# Designing a minibinder for a nitroreductase domain-containing protein

The target, a nitroreductase domain-containing protein from an Acidiferrobacteraceae bacterium: MTNETLQIIKTRRVVRMMTGEPVARTNIEQILEAARWAPVGGNQRFLRFVVAEDPKLINLIRMVSPGMIQRPQVIITICADWDKFRKNKVKGHDRSSYIDVGTAMQTMLLASHSLELGSGPVTSFNKISVGIMLNLPSHVTPELMVCVGHPASGYQMPMAPKQKITWESLVDWGRVS

The starting binder, 72 residues long: HEFDFKSFLKLMETISEAITGPKDFQKYAKKYQKKFSSFAEEYQENKDDPEKLKELAKKLRAFKKELYKEIQ

Folding the sequences together gives this model.
Amino acid sequence: MTNETLQIIKTRRVVRMMTGEPVARTNIEQILEAARWAPVGGNQRFLRFVVAEDPKLINLIRMVSPGMIQRPQVIITICADWDKFRKNKVKGHDRSSYIDVGTAMQTMLLASHSLELGSGPVTSFNKISVGIMLNLPSHVTPELMVCVGHPASGYQMPMAPKQKITWESLVDWGRVS
Amino acid sequence: HEFDFKSFLKLMETISEAITGPKDFQKYAKKYQKKFSSFAEEYQENKDDPEKLKELAKKLRAFKKELYKEIQ
């Protein structure tokens, strides 16, 4: 009875063509609620989400984000709040912190797709510039952005598998042979 | 007369709107990405220095004027 979840996982693709139609605030809230349920390492909640909906702000972020080829109606920036992060060994660079960013990101992509919205992650951007444009305090860094919008009319997800890779070819049972 | 954060953002937004219209966005984003980033960094480095912020404002207005000629 979980085939619907696997179908969302299997059919989600990066959407690069968006209509420019507004994304309902209730959809944004549902995506953010989904992100709140994403697991976090060690029960340490240090992620902050900054939502850009203003077209002028979005245009400005796009100018410093070469990986953002979309014209999204919403940009959700996943930020790390290093004052909230427990200081263990390496300030601001703990490996688990980046795992939590990726976990929240994928959760939002799946949630967006389940709401019939298009989305795509962006990792290629100038962190200093984005931080300034969002007026982030010095202890908060932008780590990843999720673009959200309505898929363009006639946009079709690729039907064929990306390549002939099977899950079995990615797996060693027990030990690497 | 101070060139504050709000004025900086407004001017940057105005410039970006000229580039991000229906024309070749990726072409202009690639061309000016470093310039936009350097303006933001210059603001951050000098936010407590009104005289350097006035110079930054002049740079931004000159860039805007130059850009409008190019995209015409």
């Amino acid at each position: 009875m979980t085939n619907e979840t696997l179908q969302i996982i299997k059919t989600r693709r990066v959407v690069r063509m968006m209509t420019g139609e507004p994304v309902a605030r209730t959809n944004i809230e549902q995506i953010l609620e989904a992100a709140r349920w994403a697991p976090v390492g060690g029960n340490q909640r240090f992620l902050r989400f900054v939502v850009a909906e203003d077209p002028k702000l979005i245009n400005l972020i796009r100018m410093v984000s070469p990986g953002m080829i979309q014209r999204p109606q919403v940009i959700i920036t996943i930020c790390a709040d290093w004052d909230k992060f427990r200081k263990n060994k390496v300030k601001g660079h703990d490996r688990s912190s980046y795992i939590d960013v990726g976990t929240a990101m994928q959760t939002m992509l799946l949630a967006s797709h389940s709401l019939e919205l298009g989305s795509g992650p962006v990792t290629s951007f100038n962190k200093i510039s984005v931080g300034i444009m969002l007026n982030l305090p010095s202890h908060v860094t932008p780590e990843l952005m999720v673009c959200v919008g309505h898929p363009a009319s006639g946009y079709q997800m690729p039907m064929a598998p990306k390549q002939k890779i099977t899950w079995e070819s990615l797996v060693d049972w027990g030990r690497v042979s | 007369h101070e060139f504050d954060f709000k004025s900086f953002l407004k001017l940057m937004e105005t410039i970006s709107e000229a580039i991000t219209g229906p024309k070749d966005f990726q072409k202009y984003a690639k061309k000016y990405q470093k310039k936009f980033s350097s303006f933001a960094e210059e603001y951050q480095e000098n936010k407590d220095d009104p005289e350097k912020l006035k110079e930054l404002a002049k740079k931004l207005r000159a860039f805007k004027k130059e850009l409008y000629k190019e995209i015409q």

The site centres on a target helix bearing Lys56, Leu60 and Met63, followed by a loop containing Pro66. Beside it lies another helix, bearing Ile128, Ser129 and Ile132. Binder helices 1 and 2 cover this surface. Every binder residue discussed is numbered below 50, and every target residue above 50.

Each step mutates the parent, the best design so far. All structures and binding effects here are inferred by computation, not observed in experiments.

## Around the Leu60 and Met63 patch

Step 1. Gln26, in binder helix 2, rests against target Ile69. What does Gln26Glu do?

Prediction: The variant performs about the same in silico, and the parent stays. Glu26 makes no lasting contact, suggesting that touching Ile69 contributes little.

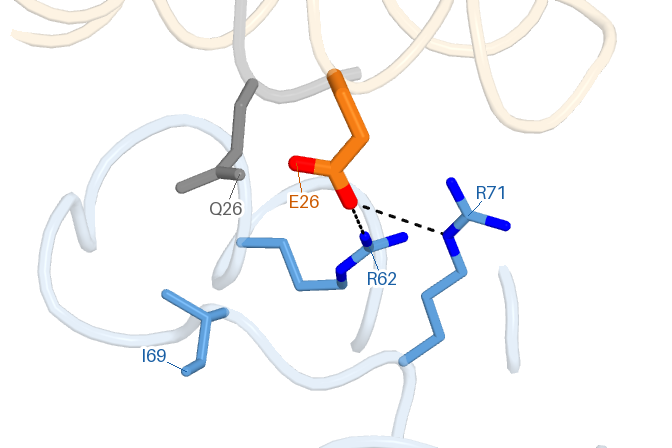
Gln26Glu near target Arg62, Ile69 and Arg71, with the old side chain gray, the new one orange and target residues blue. Here and below, any dashes link polar atoms that lie close in one sampled model; the description keeps to bonds found in a majority of the models.

Step 2. Phe36, in helix 2, lies against target Leu60 and Met63. How does Phe36Glu fare?

Prediction: It is computed to be highly unfavorable and is discarded. No reliable binding arrangement emerges, probably because a charged carboxylate is a poor substitute for a ring covering hydrophobic side chains.

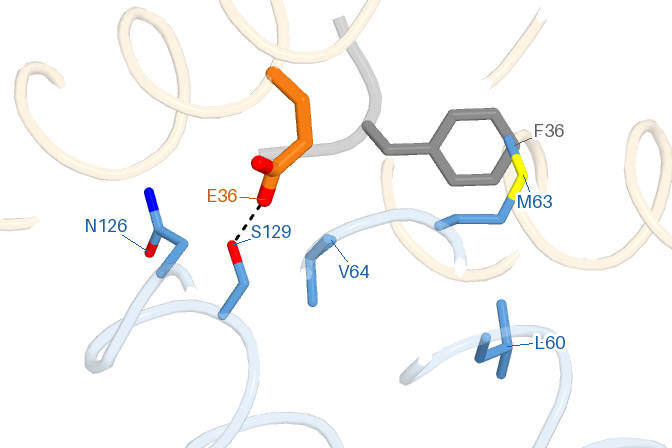
Phe36Glu beside target Leu60, Met63 and Val64.

Step 3. Binder Glu17 touches target Lys56, Ile19 meets Met63, Tyr32 grazes Met63, and Gln33 contacts Val64 and Pro66. What follows from Glu17Ile, Ile19Ala, Tyr32Gln and Gln33Lys together?

Prediction: The combination greatly underperforms the parent in silico, and its contacts cannot be assigned. Reduced cover over Met63 may contribute, but no mutation can be singled out.

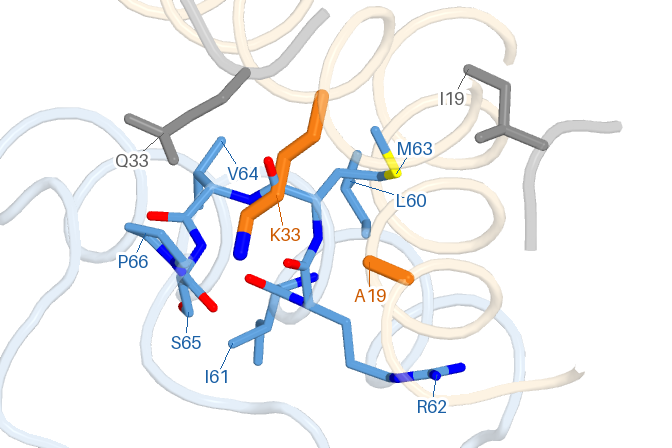
Gln33Lys and Ile19Ala, overlaid on the parent's pose, near target Met63, Val64 and Pro66.

Step 4. Phe8, in helix 1, only brushes target Ile132. What is the effect of Phe8Asp?

Prediction: The variant is predicted to bind far more weakly, with no dependable placement. The ring may support the binder's own packing, and aspartate is also a poor helix former.

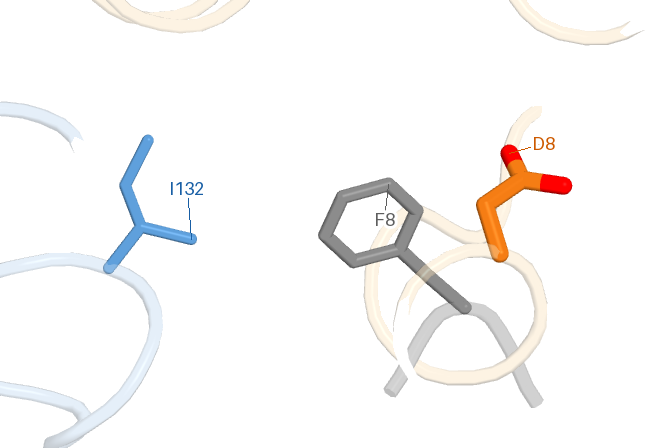
Phe8Asp next to target Ile132.

Step 5. Binder Glu13 touches target Lys56 near the like-charged Asp54, Phe25 meets Arg62 and Met63, Gln26 meets Ile69, and Glu41 meets Ile128. How do Glu13Lys, Phe25Trp, Gln26Val and Glu41Leu perform?

Prediction: Together they are computed to be strongly unfavorable, leaving the complex uncertain. Any relief of charge repulsion at position 13 seems outweighed, perhaps by the bulk of Trp25.

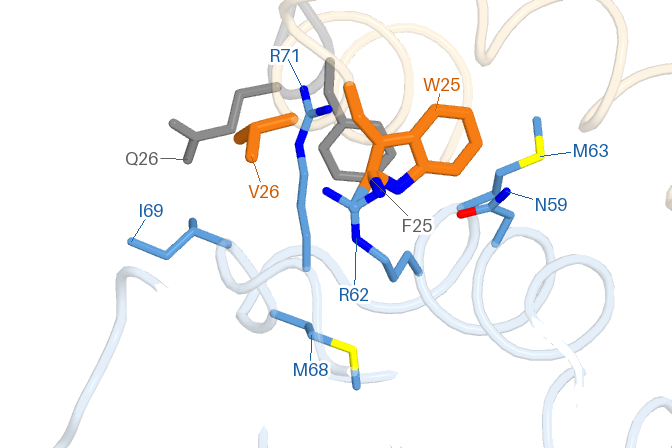
Phe25Trp and Gln26Val near target Arg62, Met63 and Ile69.

Step 6. Binder Ser16 sits against target Leu60, Glu17 against Lys56, Phe25 against Arg62 and Met63, and Gln33 against Val64 and Pro66. What comes of Ser16Gln, Glu17Gln, Phe25Asn and Gln33Leu?

Prediction: Much weaker binding is predicted, without a trustworthy structure. Crowding at position 16 and loss of the ring at 25 are both plausible causes.

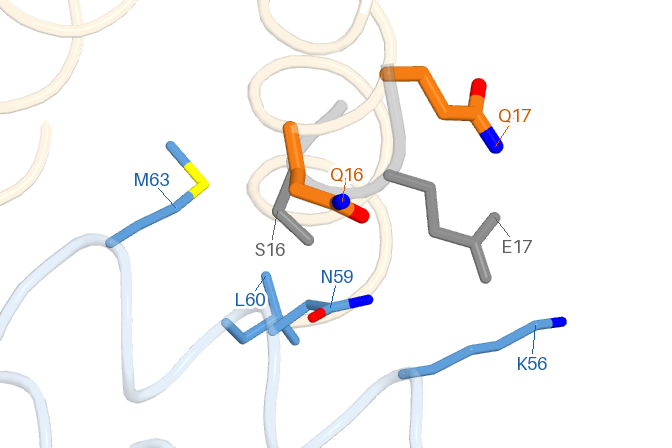
Ser16Gln and Glu17Gln facing target Lys56, Asn59 and Leu60.

Step 7. Binder Leu9 skims target Leu60 and Met133, while Met12 contacts Leu60, Gln26 contacts Ile69, and Glu41 contacts Ile128. What happens with Leu9Lys, Met12Ile, Gln26Leu and Glu41Trp?

Prediction: This set underperforms by a wide margin in silico and cannot be placed reliably. A lysine near hydrophobic target residues could be costly, though its effect is not isolated.

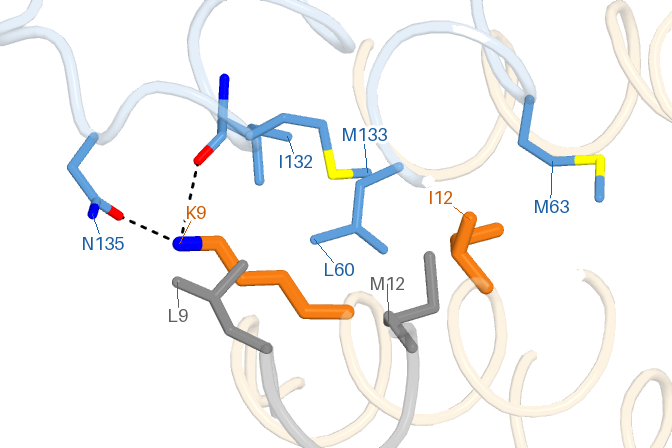
Leu9Lys and Met12Ile near target Leu60, Ile132 and Met133.

Step 8. Binder Glu13 touches target Lys56, Ser16 touches Leu60, and Phe25 touches Arg62 and Met63. Ser37 meets Asn126 and hydrogen-bonds to Ser129. How do Glu13Ile, Ser16Lys, Phe25Met and Ser37Glu fare?

Prediction: The variant is predicted to bind far more weakly, so the starting design remains the parent. Its geometry is unresolved, but long, charged side chains may fit badly where small serines sat.

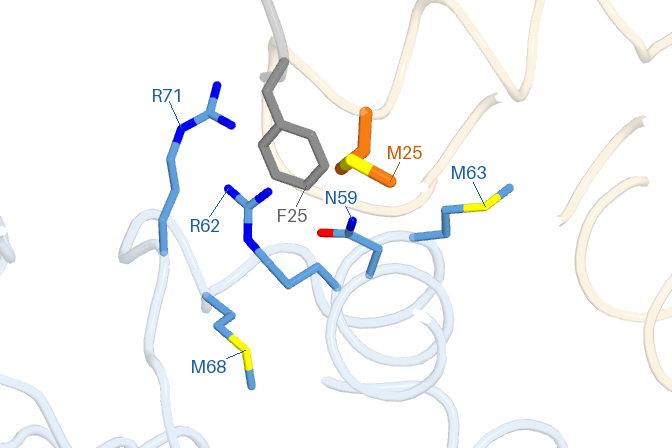
Phe25Met beside target Arg62, Met63 and Met68.

## The Pro66 loop and the adjoining helix

Step 9. Ala29, in helix 2, touches target Met63. What does Ala29Met do?

Prediction: The mutation is computed to be highly unfavorable. Met29 reaches Pro66 as well as Met63, but binder Phe36 loses contact with Leu60. The added bulk may disturb central packing without supplying polar bonds in return.

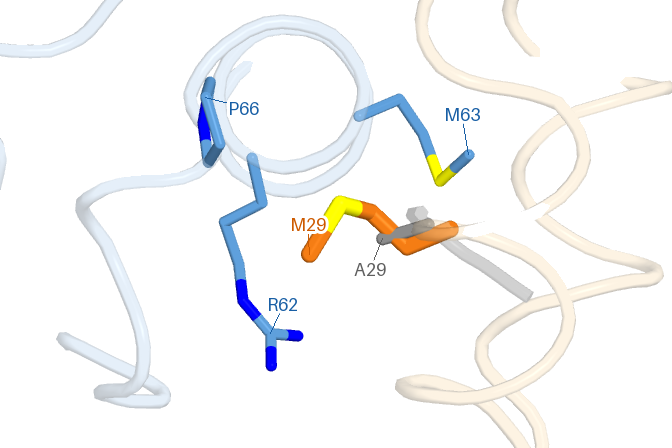
Ala29Met with target Arg62, Met63 and Pro66.

Step 10. Binder Glu17 contacts target Lys56, Ile19 and Phe25 share Met63, Phe25 also meets Arg62, and Ser37 engages Asn126 and Ser129. What results from Glu17Arg, Ile19Met, Phe25Val and Ser37Asn?

Prediction: In silico, the variant underperforms severely and finds no convincing fit. Arg17 might repel Lys56, and Val25 might leave Met63 less covered, but these effects cannot be separated.

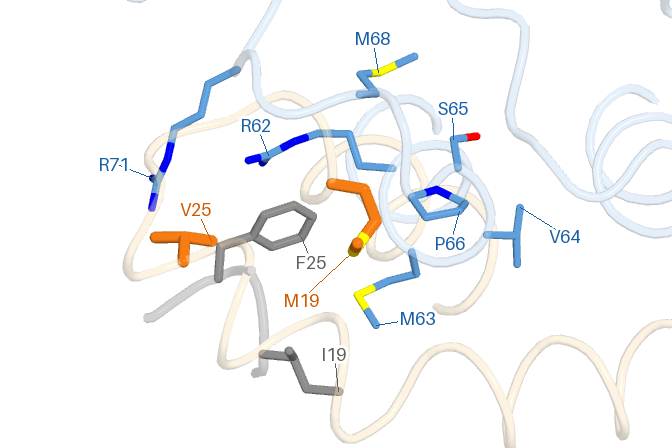
Phe25Val and Ile19Met, overlaid on the parent's pose, near target Arg62 and Met63.

Step 11. Leu9, in helix 1, makes only glancing contact with target Leu60 and Met133. How does Leu9Tyr compare?

Prediction: Far weaker binding is expected, and the new contacts are unknown. The space may be too tight or too nonpolar for a hydroxyl-bearing ring.

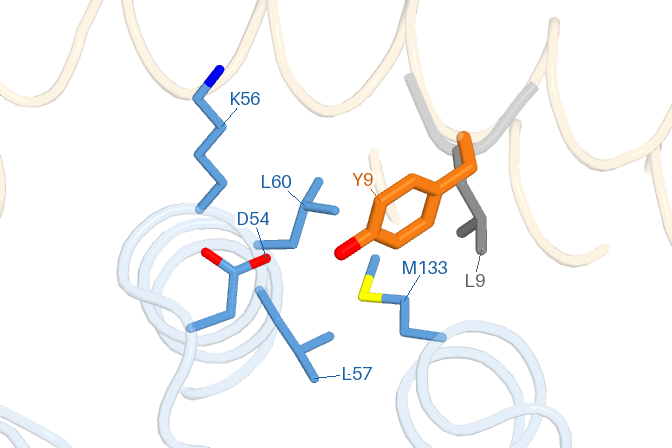
Leu9Tyr among target Leu57, Leu60 and Met133.

Step 12. The parent still has Ala29 against target Met63. What does Ala29Arg do?

Prediction: The variant is predicted to bind much more tightly and becomes the parent. Arg29 hydrogen-bonds to the backbone of target Arg62, Ser65 and Met68 while lying along Met63, Ser65 and Pro66. Since methionine also reaches Pro66, the gain probably comes from the guanidinium group, which suits carbonyl oxygens exposed where a helix ends.

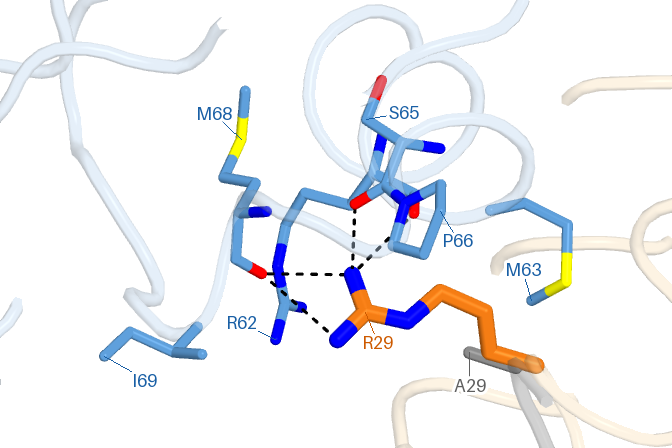
Ala29Arg with target Arg62, Met63, Ser65, Pro66 and Met68.

Step 13. Thr20, in helix 1, touches and hydrogen-bonds to target Asn59, and has a backbone hydrogen bond with Arg71. What follows from Thr20Leu?

Prediction: Computed binding is essentially unchanged, and Thr20 stays. Leu20 loses the Asn59 hydrogen bond, keeps the Arg71 bond and rests against Asn59, Arg62 and Met63. The extra packing may offset the polar loss.

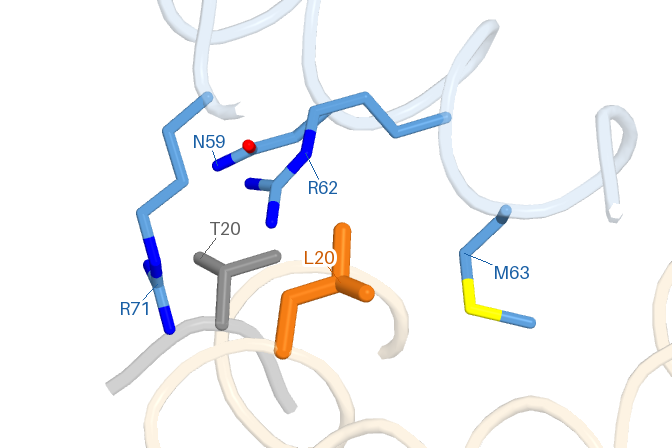
Thr20Leu near target Asn59, Arg62, Met63 and Arg71.

Step 14. Gln33, in helix 2, leans on target Pro66. What is the effect of Gln33Ser?

Prediction: It is computed to be strongly unfavorable. Ser33 gains a hydrogen bond to the Met63 backbone but leaves Pro66, while binder Met12 and Glu17 lose their contacts with Leu60 and Lys56. The new bond apparently cannot replace that packing.

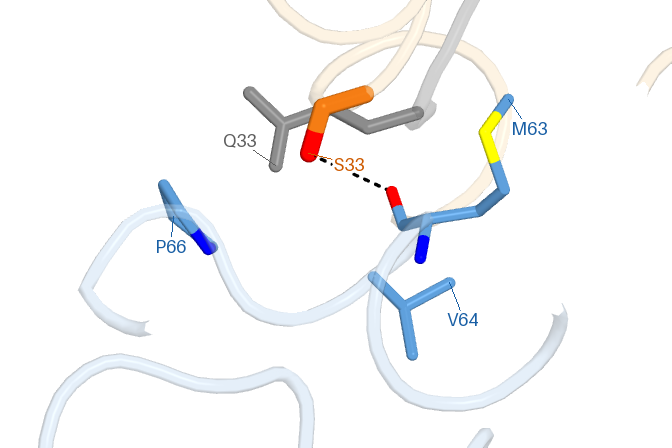
Gln33Ser beside target Met63, Val64 and Pro66.

Step 15. Binder Leu9 grazes target Leu60 and Met133, Ser16 meets Leu60, Ile19 meets Met63, and Gln33 meets Pro66. How do Leu9Phe, Ser16Asn, Ile19Gln and Gln33Ile perform?

Prediction: They greatly underperform in silico, yielding no credible complex. Positions 9 and 33 are each sensitive when mutated alone, so either could contribute here.

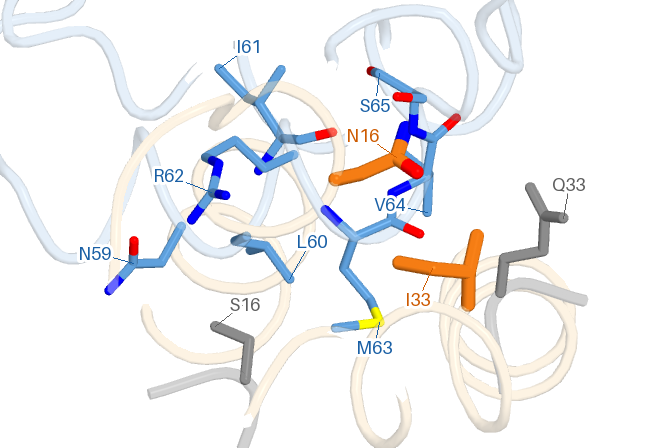
Gln33Ile and Ser16Asn, overlaid on the parent's pose, near target Leu60, Met63 and Val64.

Step 16. Binder Leu9 brushes target Leu60 and Met133, Glu13 touches Lys56, Leu57 and Leu60, Arg29 bonds to the backbone around Pro66, and Glu41 meets Ile128. What comes of Leu9Phe, Glu13Gly, Arg29Lys and Glu41Lys?

Prediction: The variant is predicted to bind much more weakly, and its position is uncertain. Lysine may be unable to reproduce arginine's hydrogen-bond network, and glycine may loosen helix 1, although neither is tested alone.

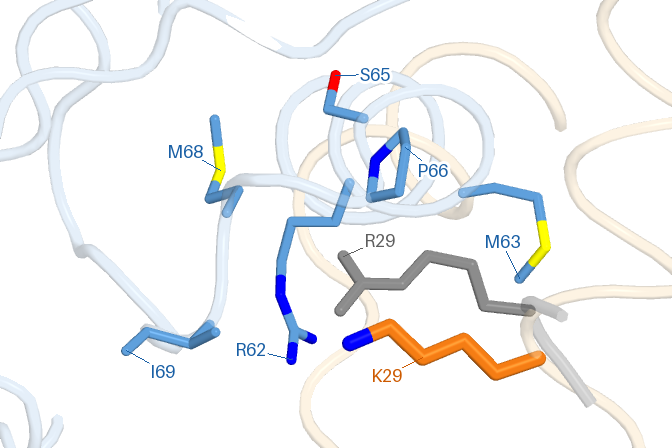
Arg29Lys, overlaid on the parent's pose, near target Arg62, Ser65 and Met68.

## The rim at Ile132, Lys56 and Ile69

Step 17. Binder Phe5 touches target Asn135, Glu13 lies on Lys56, Leu57 and Leu60 near Asp54, Glu17 meets Lys56, and Ala40 meets Ser129 and Ile132. What happens with Phe5Tyr, Glu13Leu, Glu17Asp and Ala40Gly?

Prediction: The variant outperforms the parent in silico, and all four mutations carry forward. Tyr5 contacts Ile132 and Asn135 and hydrogen-bonds to the Ile132 backbone. Leu13 still touches Lys56 and Leu60 without placing a negative charge near Asp54, Asp17 forms a salt bridge with Lys56, and Gly40 makes only faint contact. The first three changes look helpful, but the credit belongs to the set.

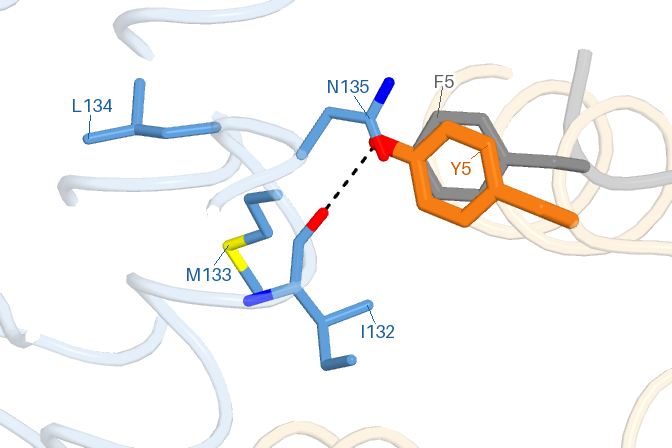
Phe5Tyr beside target Ile132 and Asn135.

Step 18. In this parent, Gln26 only grazes target Ile69. What does Gln26Glu do here?

Prediction: It is computed to be roughly neutral and is not kept. Glu26 brushes Arg62, while binder Arg29 trades its backbone partner Arg62 for Pro66. Position 26 again appears peripheral.

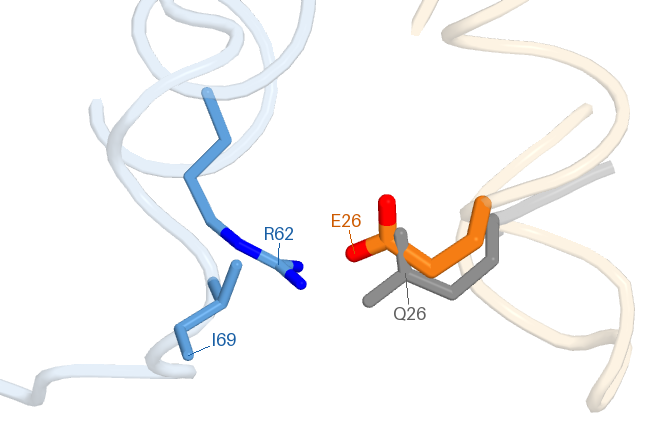
Gln26Glu near target Arg62 and Ile69.

## The whole interface

The best design combines Ala29Arg with Phe5Tyr, Glu13Leu, Glu17Asp and Ala40Gly, and is predicted to bind far more tightly than the starting binder, through a confidently modelled interface.

Its sequence: HEFDYKSFLKLMLTISDAITGPKDFQKYRKKYQKKFSSFGEEYQENKDDPEKLKELAKKLRAFKKELYKEIQ

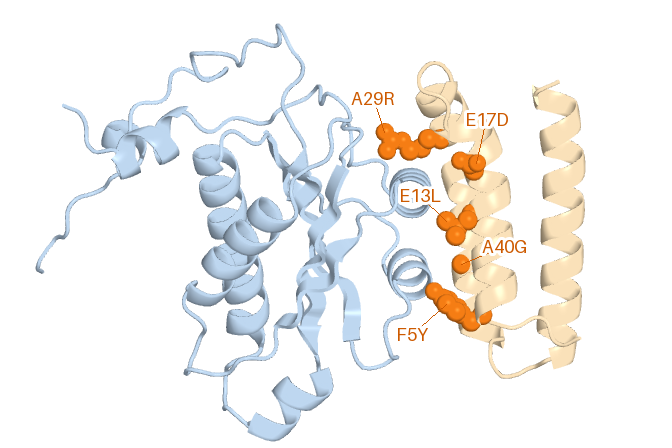
The final complex, with the target pale blue, the binder pale orange and side chains that differ from the start as orange spheres.

The predictions most clearly favor arginine at binder position 29, donating hydrogen bonds to the target backbone where helix turns into loop. They also favor hydrophobic cover over target Leu60 and Met63, notably from Phe36, and glutamine at 33 reaching Pro66. Met12, Ile19, Phe25 and the small serines at 16 and 37 appear worth keeping, though they are only mutated in groups.

At the rim, the favored set includes tyrosine at 5 for the Ile132 backbone, a nonpolar residue at 13 and an acid at 17 facing Lys56. Leucine at 20 and glutamate at 26 are tolerated. The predictions argue against acids at 8 or 36, tyrosine at 9, methionine at 29 and serine at 33, and against assuming that lightly contacting residues such as Phe8 and Leu9 are free to change.